Student: The target is a DUF4375 domain-containing protein from Planctomycetaceae: MTVKDQTPDERCRSRGELGLREKRTSMTQNQFQNQSGPLPGERDFDPYEGDLDAQSAWKNFGGLSLSEAYQKFLENPGTYSEDFMWMGDKAFVYYFPVLERYLLVTPVWGKENGSEWCQILGLGSAIQFQFTEQSLPELLQLTPRVLTLIAQVKESIDAYVASGHPYYSDPEIHQHVIKEWNELEQHLQQFVDL

The starting design is an 81-residue minibinder: MTKRELRERYREFKREYFFGLFDGEEPEPIPAFSKSAVAELVEELKGNEEALERVIRFIERARGDDPDWPEFLRELLEKLR

Co-folded model of the target and the binder:
């Protein structure tokens, strides 16, 4: 009965209400305001010019505030995670808080538009593609912040499994998602002391 | 390896995966696509109508409900002619 009757958890796919109230304060739109510099331009999204994947990110997210980008991302996290995979370094740095909020808020039961497997699965790989030896220093400086995020994501997945989440409780899906985020964690080790 | 080179290796992997789809089994959904990889694949398959048709049907099945993939595919195929 509690799972079915709780409004915040029903919006997030009827998750239990344990611990959710403290996290709600981190979900307010005001956390985005005045936290970022100038909006990224087209060249910040597509520094090599003519990249169809980067241009898709520019088309979808260019000119959006963090709050607007977050709302856009929620419309289809699976599809829009691809834009975050391909956008240029400066755009990724600017919009990274969108991914953080999505992953740290109760995202897996929110709205799933477009793909059943998408919200957490795939984002680890998208983030991993952004971190290379050639990435800008300001992107690589996100490394400790991403490592903290990974730990929190793994805790969320464990909680969803413990609560009987219909998707992440499947052992194959659970193993695949955890493997993806473990691989990202291992990948980031090369950037920790930079 | 540069980010551009890493992205190119990823696109090439996805293209090879699509080619494997014609060995007789229905593919599993792919959680991430690359528009550049699909564009390169469609160009490479120009003149091979059977292979193009199978790729098109696969993408339409996998991404037909996405907000921007159907328009991208339509525009891409219009340019192929």
């Amino acid at each position: 009965m509690t799972v079915k009757d709780q409004t915040p958890d029903e919006r997030c796919r009827s998750r239990g209400e344990l611990g959710l109230r403290e996290k709600r304060t981190s979900m307010t739109q005001n956390q985005f305001q005045n936290q970022s510099g100038p909006l990224p331009g087209e060249r910040d999204f597509d520094p090599y010019e003519g990249d169809l994947d980067a241009q898709s990110a520019w088309k979808n997210f260019g000119g959006l505030s963090l709050s607007e980008a977050y709302q856009k991302f929620l419309e289809n996290p699976g599809t829009y995670s691809e834009d975050f995979m391909w956008m240029g370094d400066k755009a990724f740095v600017y919009y990274f808080p969108v991914l953080e909020r999505y992953l740290l808020v109760t995202p897996v039961w929110g709205k799933e538009n477009g793909s059943e497997w998408c919200q957490i699965l795939g984002l680890g790989s998208a983030i991993q593609f952004q971190f290379t030896e050639q990435s800008l220093p300001e992107l690589l400086q996100l490394t400790p912040r991403v490592l903290t995020l990974i730990a929190q994501v793994k805790e969320s997945i464990d909680a969803y499994v413990a609560s009987g989440h219909p998707y992440y409780s499947d052992p194959e899906i659970h193993q695949h998602v955890i493997k993806e985020w473990n691989e990202l964690e291992q990948h980031l080790q090369q950037f920790v002391d930079l | 390896m540069t980010k551009r080179e890493l992205r190119e290796r990823y696109r090439e992997f996805k293209r090879e995966y699509f080619f494997g789809l014609f060995d007789g089994e229905e593919p599993e959904p792919i959680p991430a696509f690359s528009k550049s990889a699909v564009a390169e694949l469609v160009e490479e398959l120009k003149g091979n109508e059977e292979a193009l048709e199978r790729v098109i049907r696969f993408i339409e099945r996998a991404r037909g409900d996405d907000p921007d993939w159907p328009e991208f595919l339509r525009e891409l195929l219009e340019k192929l002619r």

How does it sit?

Tutor: The binder's first helix lies against target M85, W86 and F129, with salt bridges to target D51, D53 and D89. Binder residues 32–36 meet target E82, D53 and S56, while binder residues 66–68 reach target T79 and N60. All structures and effects here come from computed predictions, with nothing measured.

Student: Binder R7, in helix 1, touches target W86 and hydrogen-bonds to the W86 and M87 backbone. Does binding get worse or better with R7→M?

Tutor: Better, the prediction says, so this becomes the template, the design that changes build on and are judged against. Methionine contacts target Y48, W86 and F129, an aromatic patch that probably favors a nonpolar partner.

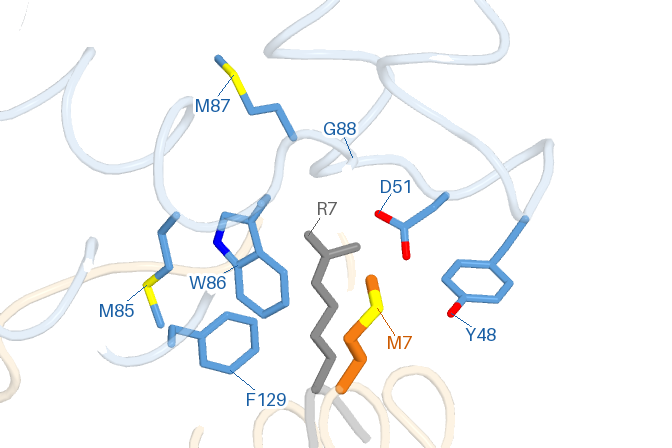
R7→M, with the old side chain gray, the new one orange, and target residues including Y48, W86 and F129 blue. The close-ups each come from a single predicted structure, whose polar contacts are dashed; some don't hold up in repeat predictions, and the text doesn't count them.

Student: Binder Y10, on the same helix, rests against target M85, W86 and F129. Does Y10→F bind more poorly than the template?

Tutor: Yes, far more poorly in the prediction, with no reliable placement. The hydroxyl may matter, though the contacts don't show why.

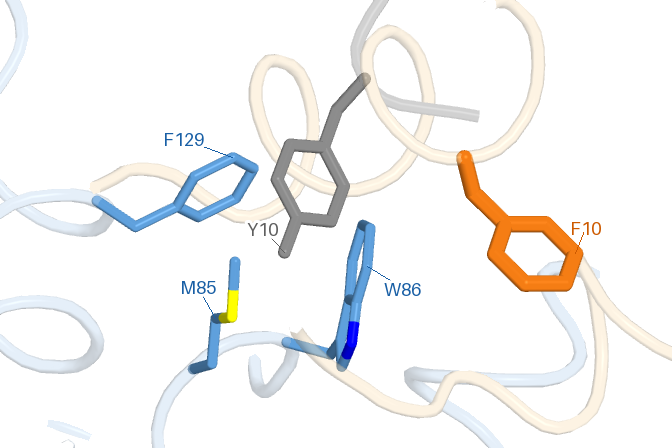
Y10→F overlaid on the earlier pose, beside target M85, W86 and F129.

Student: Binder L6, in helix 1, touches target F129, and loop residue P31 grazes target E82 and G122. Is L6→K + P31→L an improvement?

Tutor: Yes, a predicted improvement, and both are kept. K6 retains target F129 and hydrogen-bonds to the target's Q128 backbone, while L31 meets target S125. Either could be responsible.

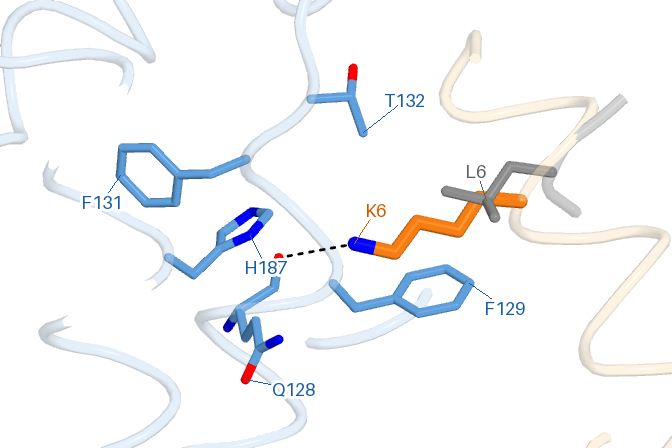
L6→K near target Q128 and F129.

Student: Binder loop residue S34 hydrogen-bonds to target D53 and touches W86. What's the verdict on S34→A?

Tutor: Unfavorable: much weaker predicted binding, and no dependable pose. Losing the hydroxyl that engages target D53 is the likely cause.

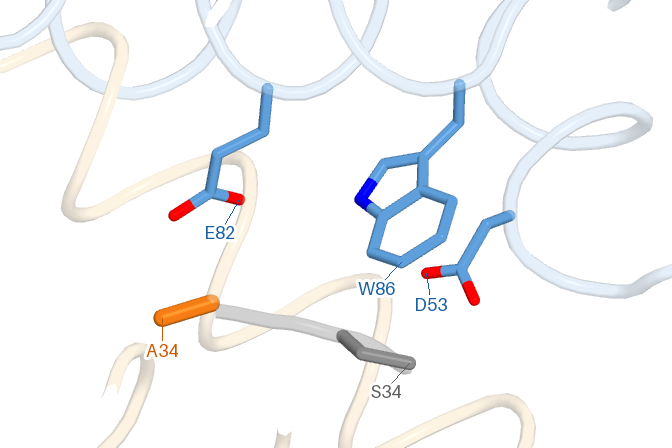
S34→A overlaid on the earlier pose, beside target D53, E82 and W86.

Student: Back to binder Y10, against target M85, W86 and F129. Is binding gained or reduced with Y10→K?

Tutor: Greatly reduced, as modelled. Lysine pairs with target D51 and D53, the binder shifts, and its K3 loses target D89 and Q130. The charge seems to draw this position away from its nonpolar patch.

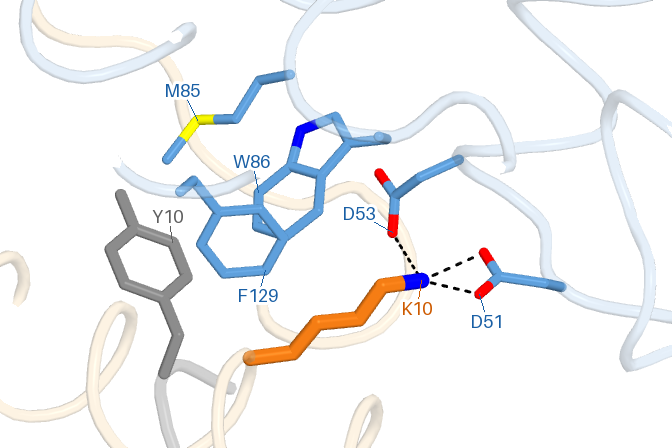
Y10→K among target D51, D53, M85, W86 and F129.

Student: Binder K35, in helix 2, hydrogen-bonds to target S56 and, through its backbone, D53. Is K35→E worse or better?

Tutor: Much worse, by prediction, and no convincing pose emerges. Glutamate may lose the S56 contact and be repelled by the target's nearby acids.

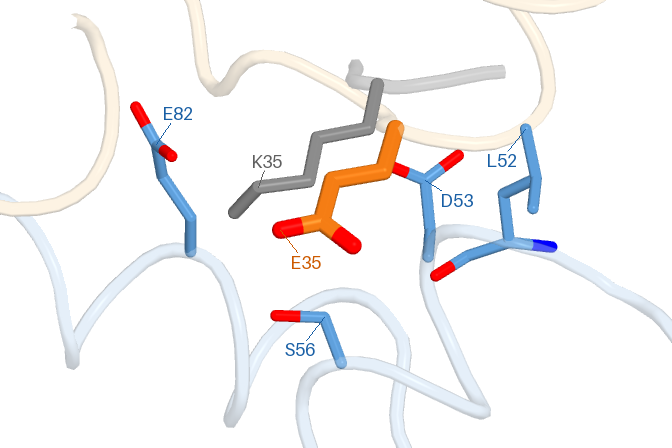
K35→E overlaid on the earlier pose, near target D53, S56 and E82.

Student: Binder M7 now touches target W86 and F129, and binder L31 touches target S125. Does reverting with M7→R + L31→P weaken binding?

Tutor: Yes, it is predicted to. Arginine forms a salt bridge with target D51, but proline makes no lasting contact, and binder Y10 and R11 lose some aromatic packing. The bridge apparently cannot compensate.

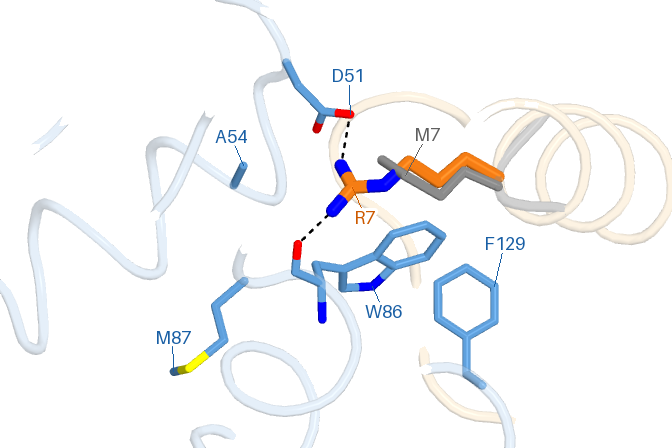
M7→R near target D51, W86 and F129.

Student: In the binder's loops, A32 touches target E82, and D66 hydrogen-bonds to target N76 and T79. Does A32→F + D66→S improve on the template?

Tutor: Yes, in the prediction, and both carry forward. F32 spreads over target S81, E82, M85, G122 and A126. S66 stays against target T79, and binder D65's backbone picks up target N76. The ring plausibly fills unused space, but this step doesn't isolate it.

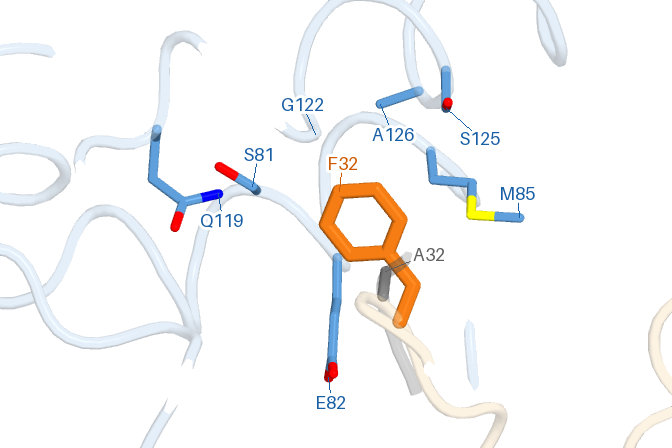
A32→F among target S81, E82, M85, G122 and A126.

Student: Binder K3 bonds with target M87, D89 and Q130, binder K6 contacts target Q128 and F129, and binder S36, in helix 2, bonds through its backbone to target D53. What's the verdict on K3→R + K6→E + S36→Q?

Tutor: Indifferent: no real change in predicted binding, so the template stays. R3 loses target D89 but reaches F129 and T132, E6 only brushes target F129, and Q36 adds target L52. Gains and losses may cancel.

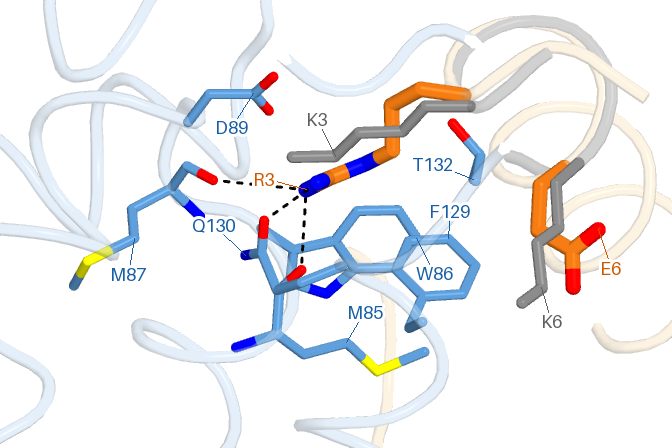
K3→R + K6→E near target D89, F129, Q130 and T132.

Student: Binder loop residue D68 hydrogen-bonds to target S56 and N60, but sits near the target's similarly charged D83. Is binding gained or reduced with D68→A?

Tutor: Reduced, as computed. Alanine just grazes target T79, and binder P67 loses target N76 and T79. The hydrogen bonds probably outweigh any repulsion.

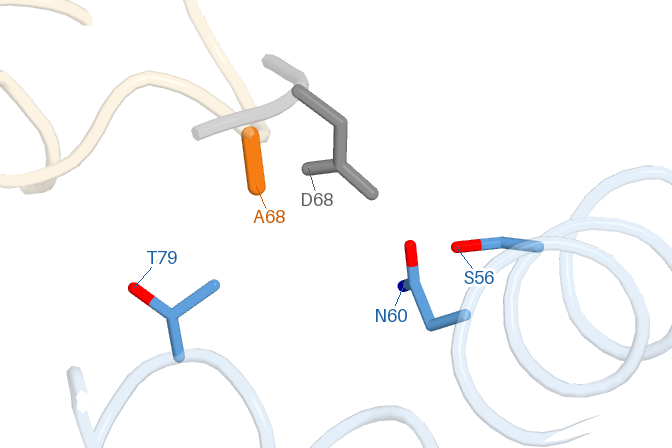
D68→A near target S56, N60 and T79.

Student: Binder S34 contacts target D53 and W86, and binder F72, in helix 4, touches target L52. Worse or better with S34→D + F72→H?

Tutor: Far worse is the prediction, with no trustworthy pose. Aspartate may repel target D53, and histidine may suit L52 poorly, but their effects can't be separated.

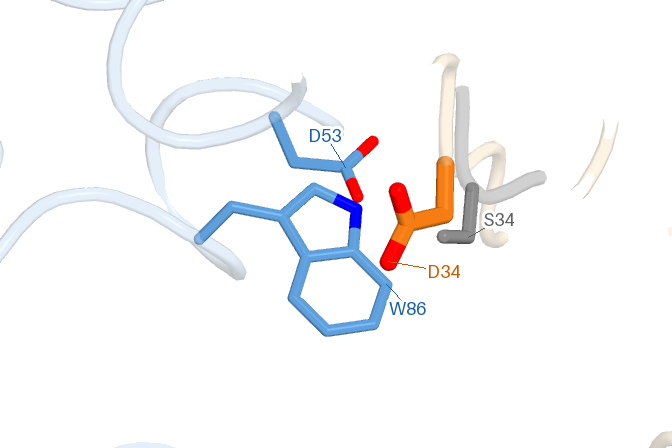
S34→D overlaid on the earlier pose, beside target D53 and W86.

Student: Binder K35 engages target D53 and S56. Does the uncharged K35→Q bind more poorly?

Tutor: Yes, predicted binding falls sharply. The backbone bond to D53 survives, but the S56 contacts vanish. Since glutamate also fares badly, lysine's reach or positive charge probably matters.

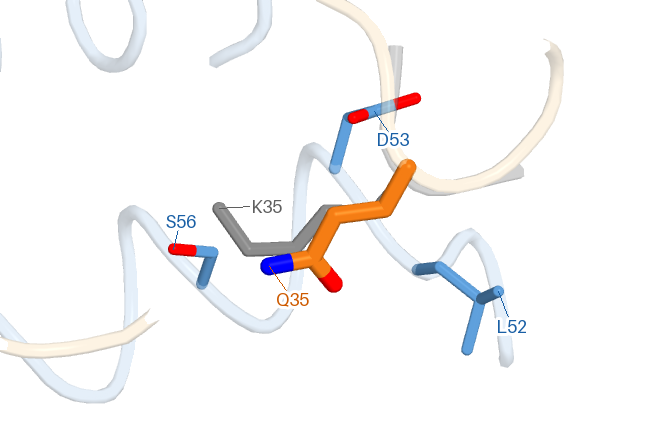
K35→Q near target L52, D53 and S56.

Student: Binder D68 bonds to target S56 and N60. Is D68→F an improvement?

Tutor: No, a large predicted setback. The ring leans on target N60 without hydrogen bonding, and binder P67 loses target N76. As with alanine, a nonpolar group seems ill suited to this polar site.

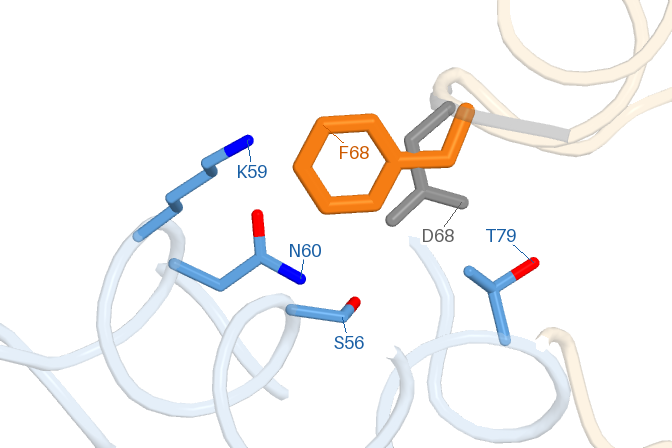
D68→F near target S56, K59, N60 and T79.

Student: Binder M7 touches target W86, binder Y10 touches target M85, W86 and F129, and binder loop residue I30 has no lasting contact. What's the verdict on M7→R + Y10→F + I30→E?

Tutor: Unfavorable: weaker predicted binding, despite salt bridges from binder R7 and E71 to target D51 and K59, respectively. E30 stays unengaged. F10 keeps tyrosine's contacts, so the hydroxyl isn't essential for docking here. Earlier steps cast suspicion on both R7 and F10.

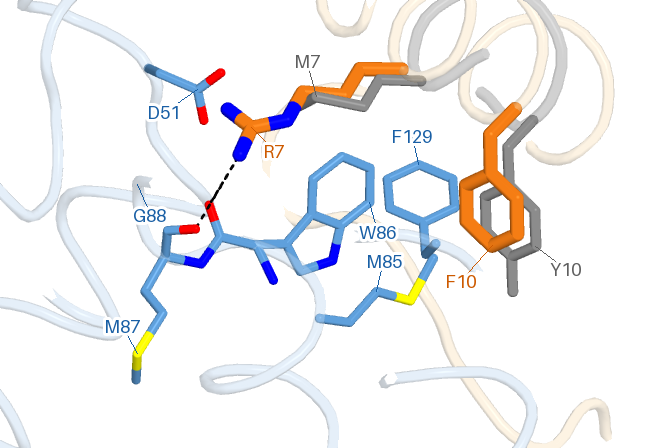
M7→R + Y10→F near target D51, M85, W86 and F129.

Student: Binder S36 now holds target D53 only through its backbone. Is binding gained or reduced with S36→A?

Tutor: Gained, as modelled, and alanine joins the template. The contact is unchanged, so it offers no explanation. Alanine may instead steady helix 2.

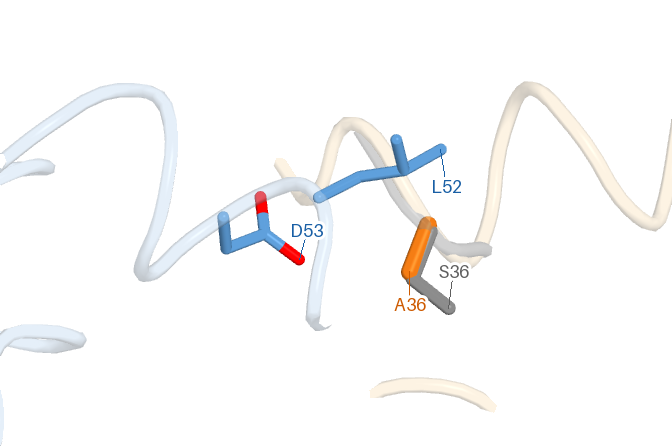
S36→A beside target L52 and D53.

Student: Binder P27 and I30, in a loop, and E60, in helix 3, make no consistent target contact. Worse or better with P27→L + I30→P + E60→L?

Tutor: Better, by prediction, and all are kept, though none engages the target. Binder S34 gains a backbone bond to target E82, while other bonds disappear, including binder R63's salt bridge to E82. The effect may be indirect, perhaps through loop shape.

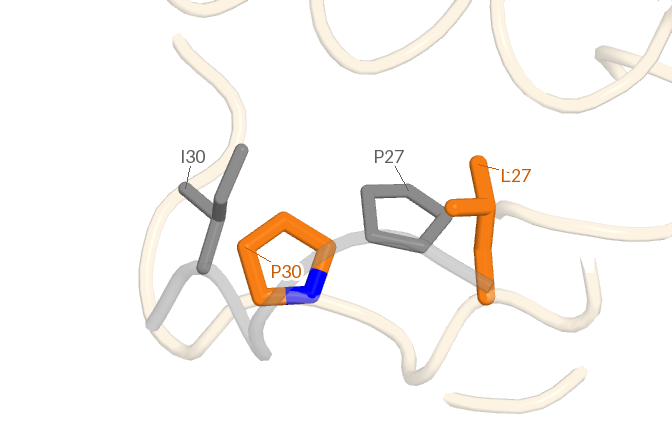
P27→L + I30→P, with no target residue near enough to draw.

Student: Binder loop residue F33 bonds through its backbone to target E82. Does F33→N bind more poorly?

Tutor: Yes, according to the prediction. N33 adds a backbone bond to target W86, and binder R63 and W69 engage target E82, but binder L31 loses target L121 and binder S34 loses E82. The ring may help shape the loop.

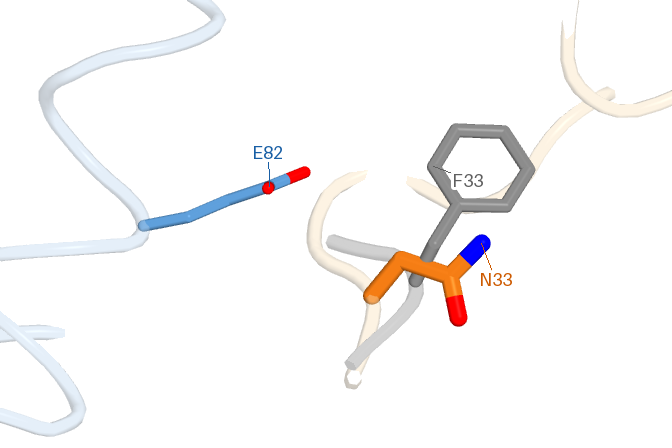
F33→N beside target E82.

Student: Which design is best overall?

Tutor: The one carrying L6→K + R7→M + P27→L + I30→P + P31→L + A32→F + S36→A + E60→L + D66→S. It is predicted to bind far better than the starting design, with a confidently modelled interface.

Its sequence is: MTKREKMERYREFKREYFFGLFDGEELEPPLFFSKAAVAELVEELKGNEEALERVIRFILRARGDSPDWPEFLRELLEKLR

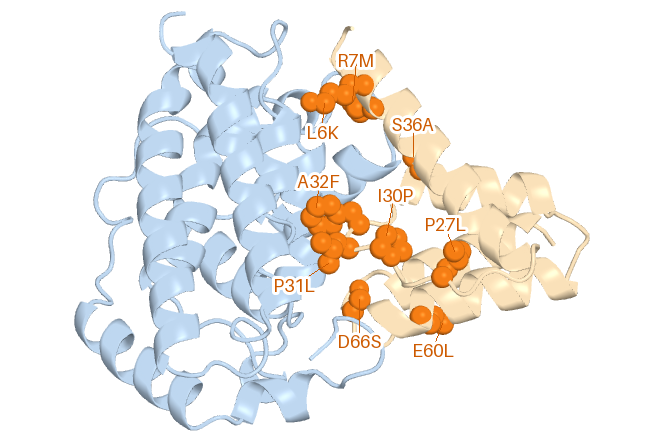
The final complex, with the target pale blue, the binder pale orange, and side chains that differ from the start as orange spheres.

Student: What does this target want from a binder?

Tutor: The predictions favor methionine at binder position 7 and tyrosine at 10 against the target's nonpolar W86 and F129 patch. Flanking them, positively charged binder K3 pairs with target D89, and binder R11 with target D51 and D53. Nonpolar binder L31 and F32 extend the packing, though neither is assessed alone.

They also favor specific polar partners on the binder: serine at 34 for target D53, lysine at 35 for target S56, and aspartate at 68 for target N60. Alanine suits position 36, where the backbone makes the bond.

They argue against arginine at 7, lysine or phenylalanine at 10, asparagine at 33, replacing S34 or K35, and nonpolar groups at 68. Avoid trading aromatic packing for a new salt bridge, since predicted binding falls in the variants that do.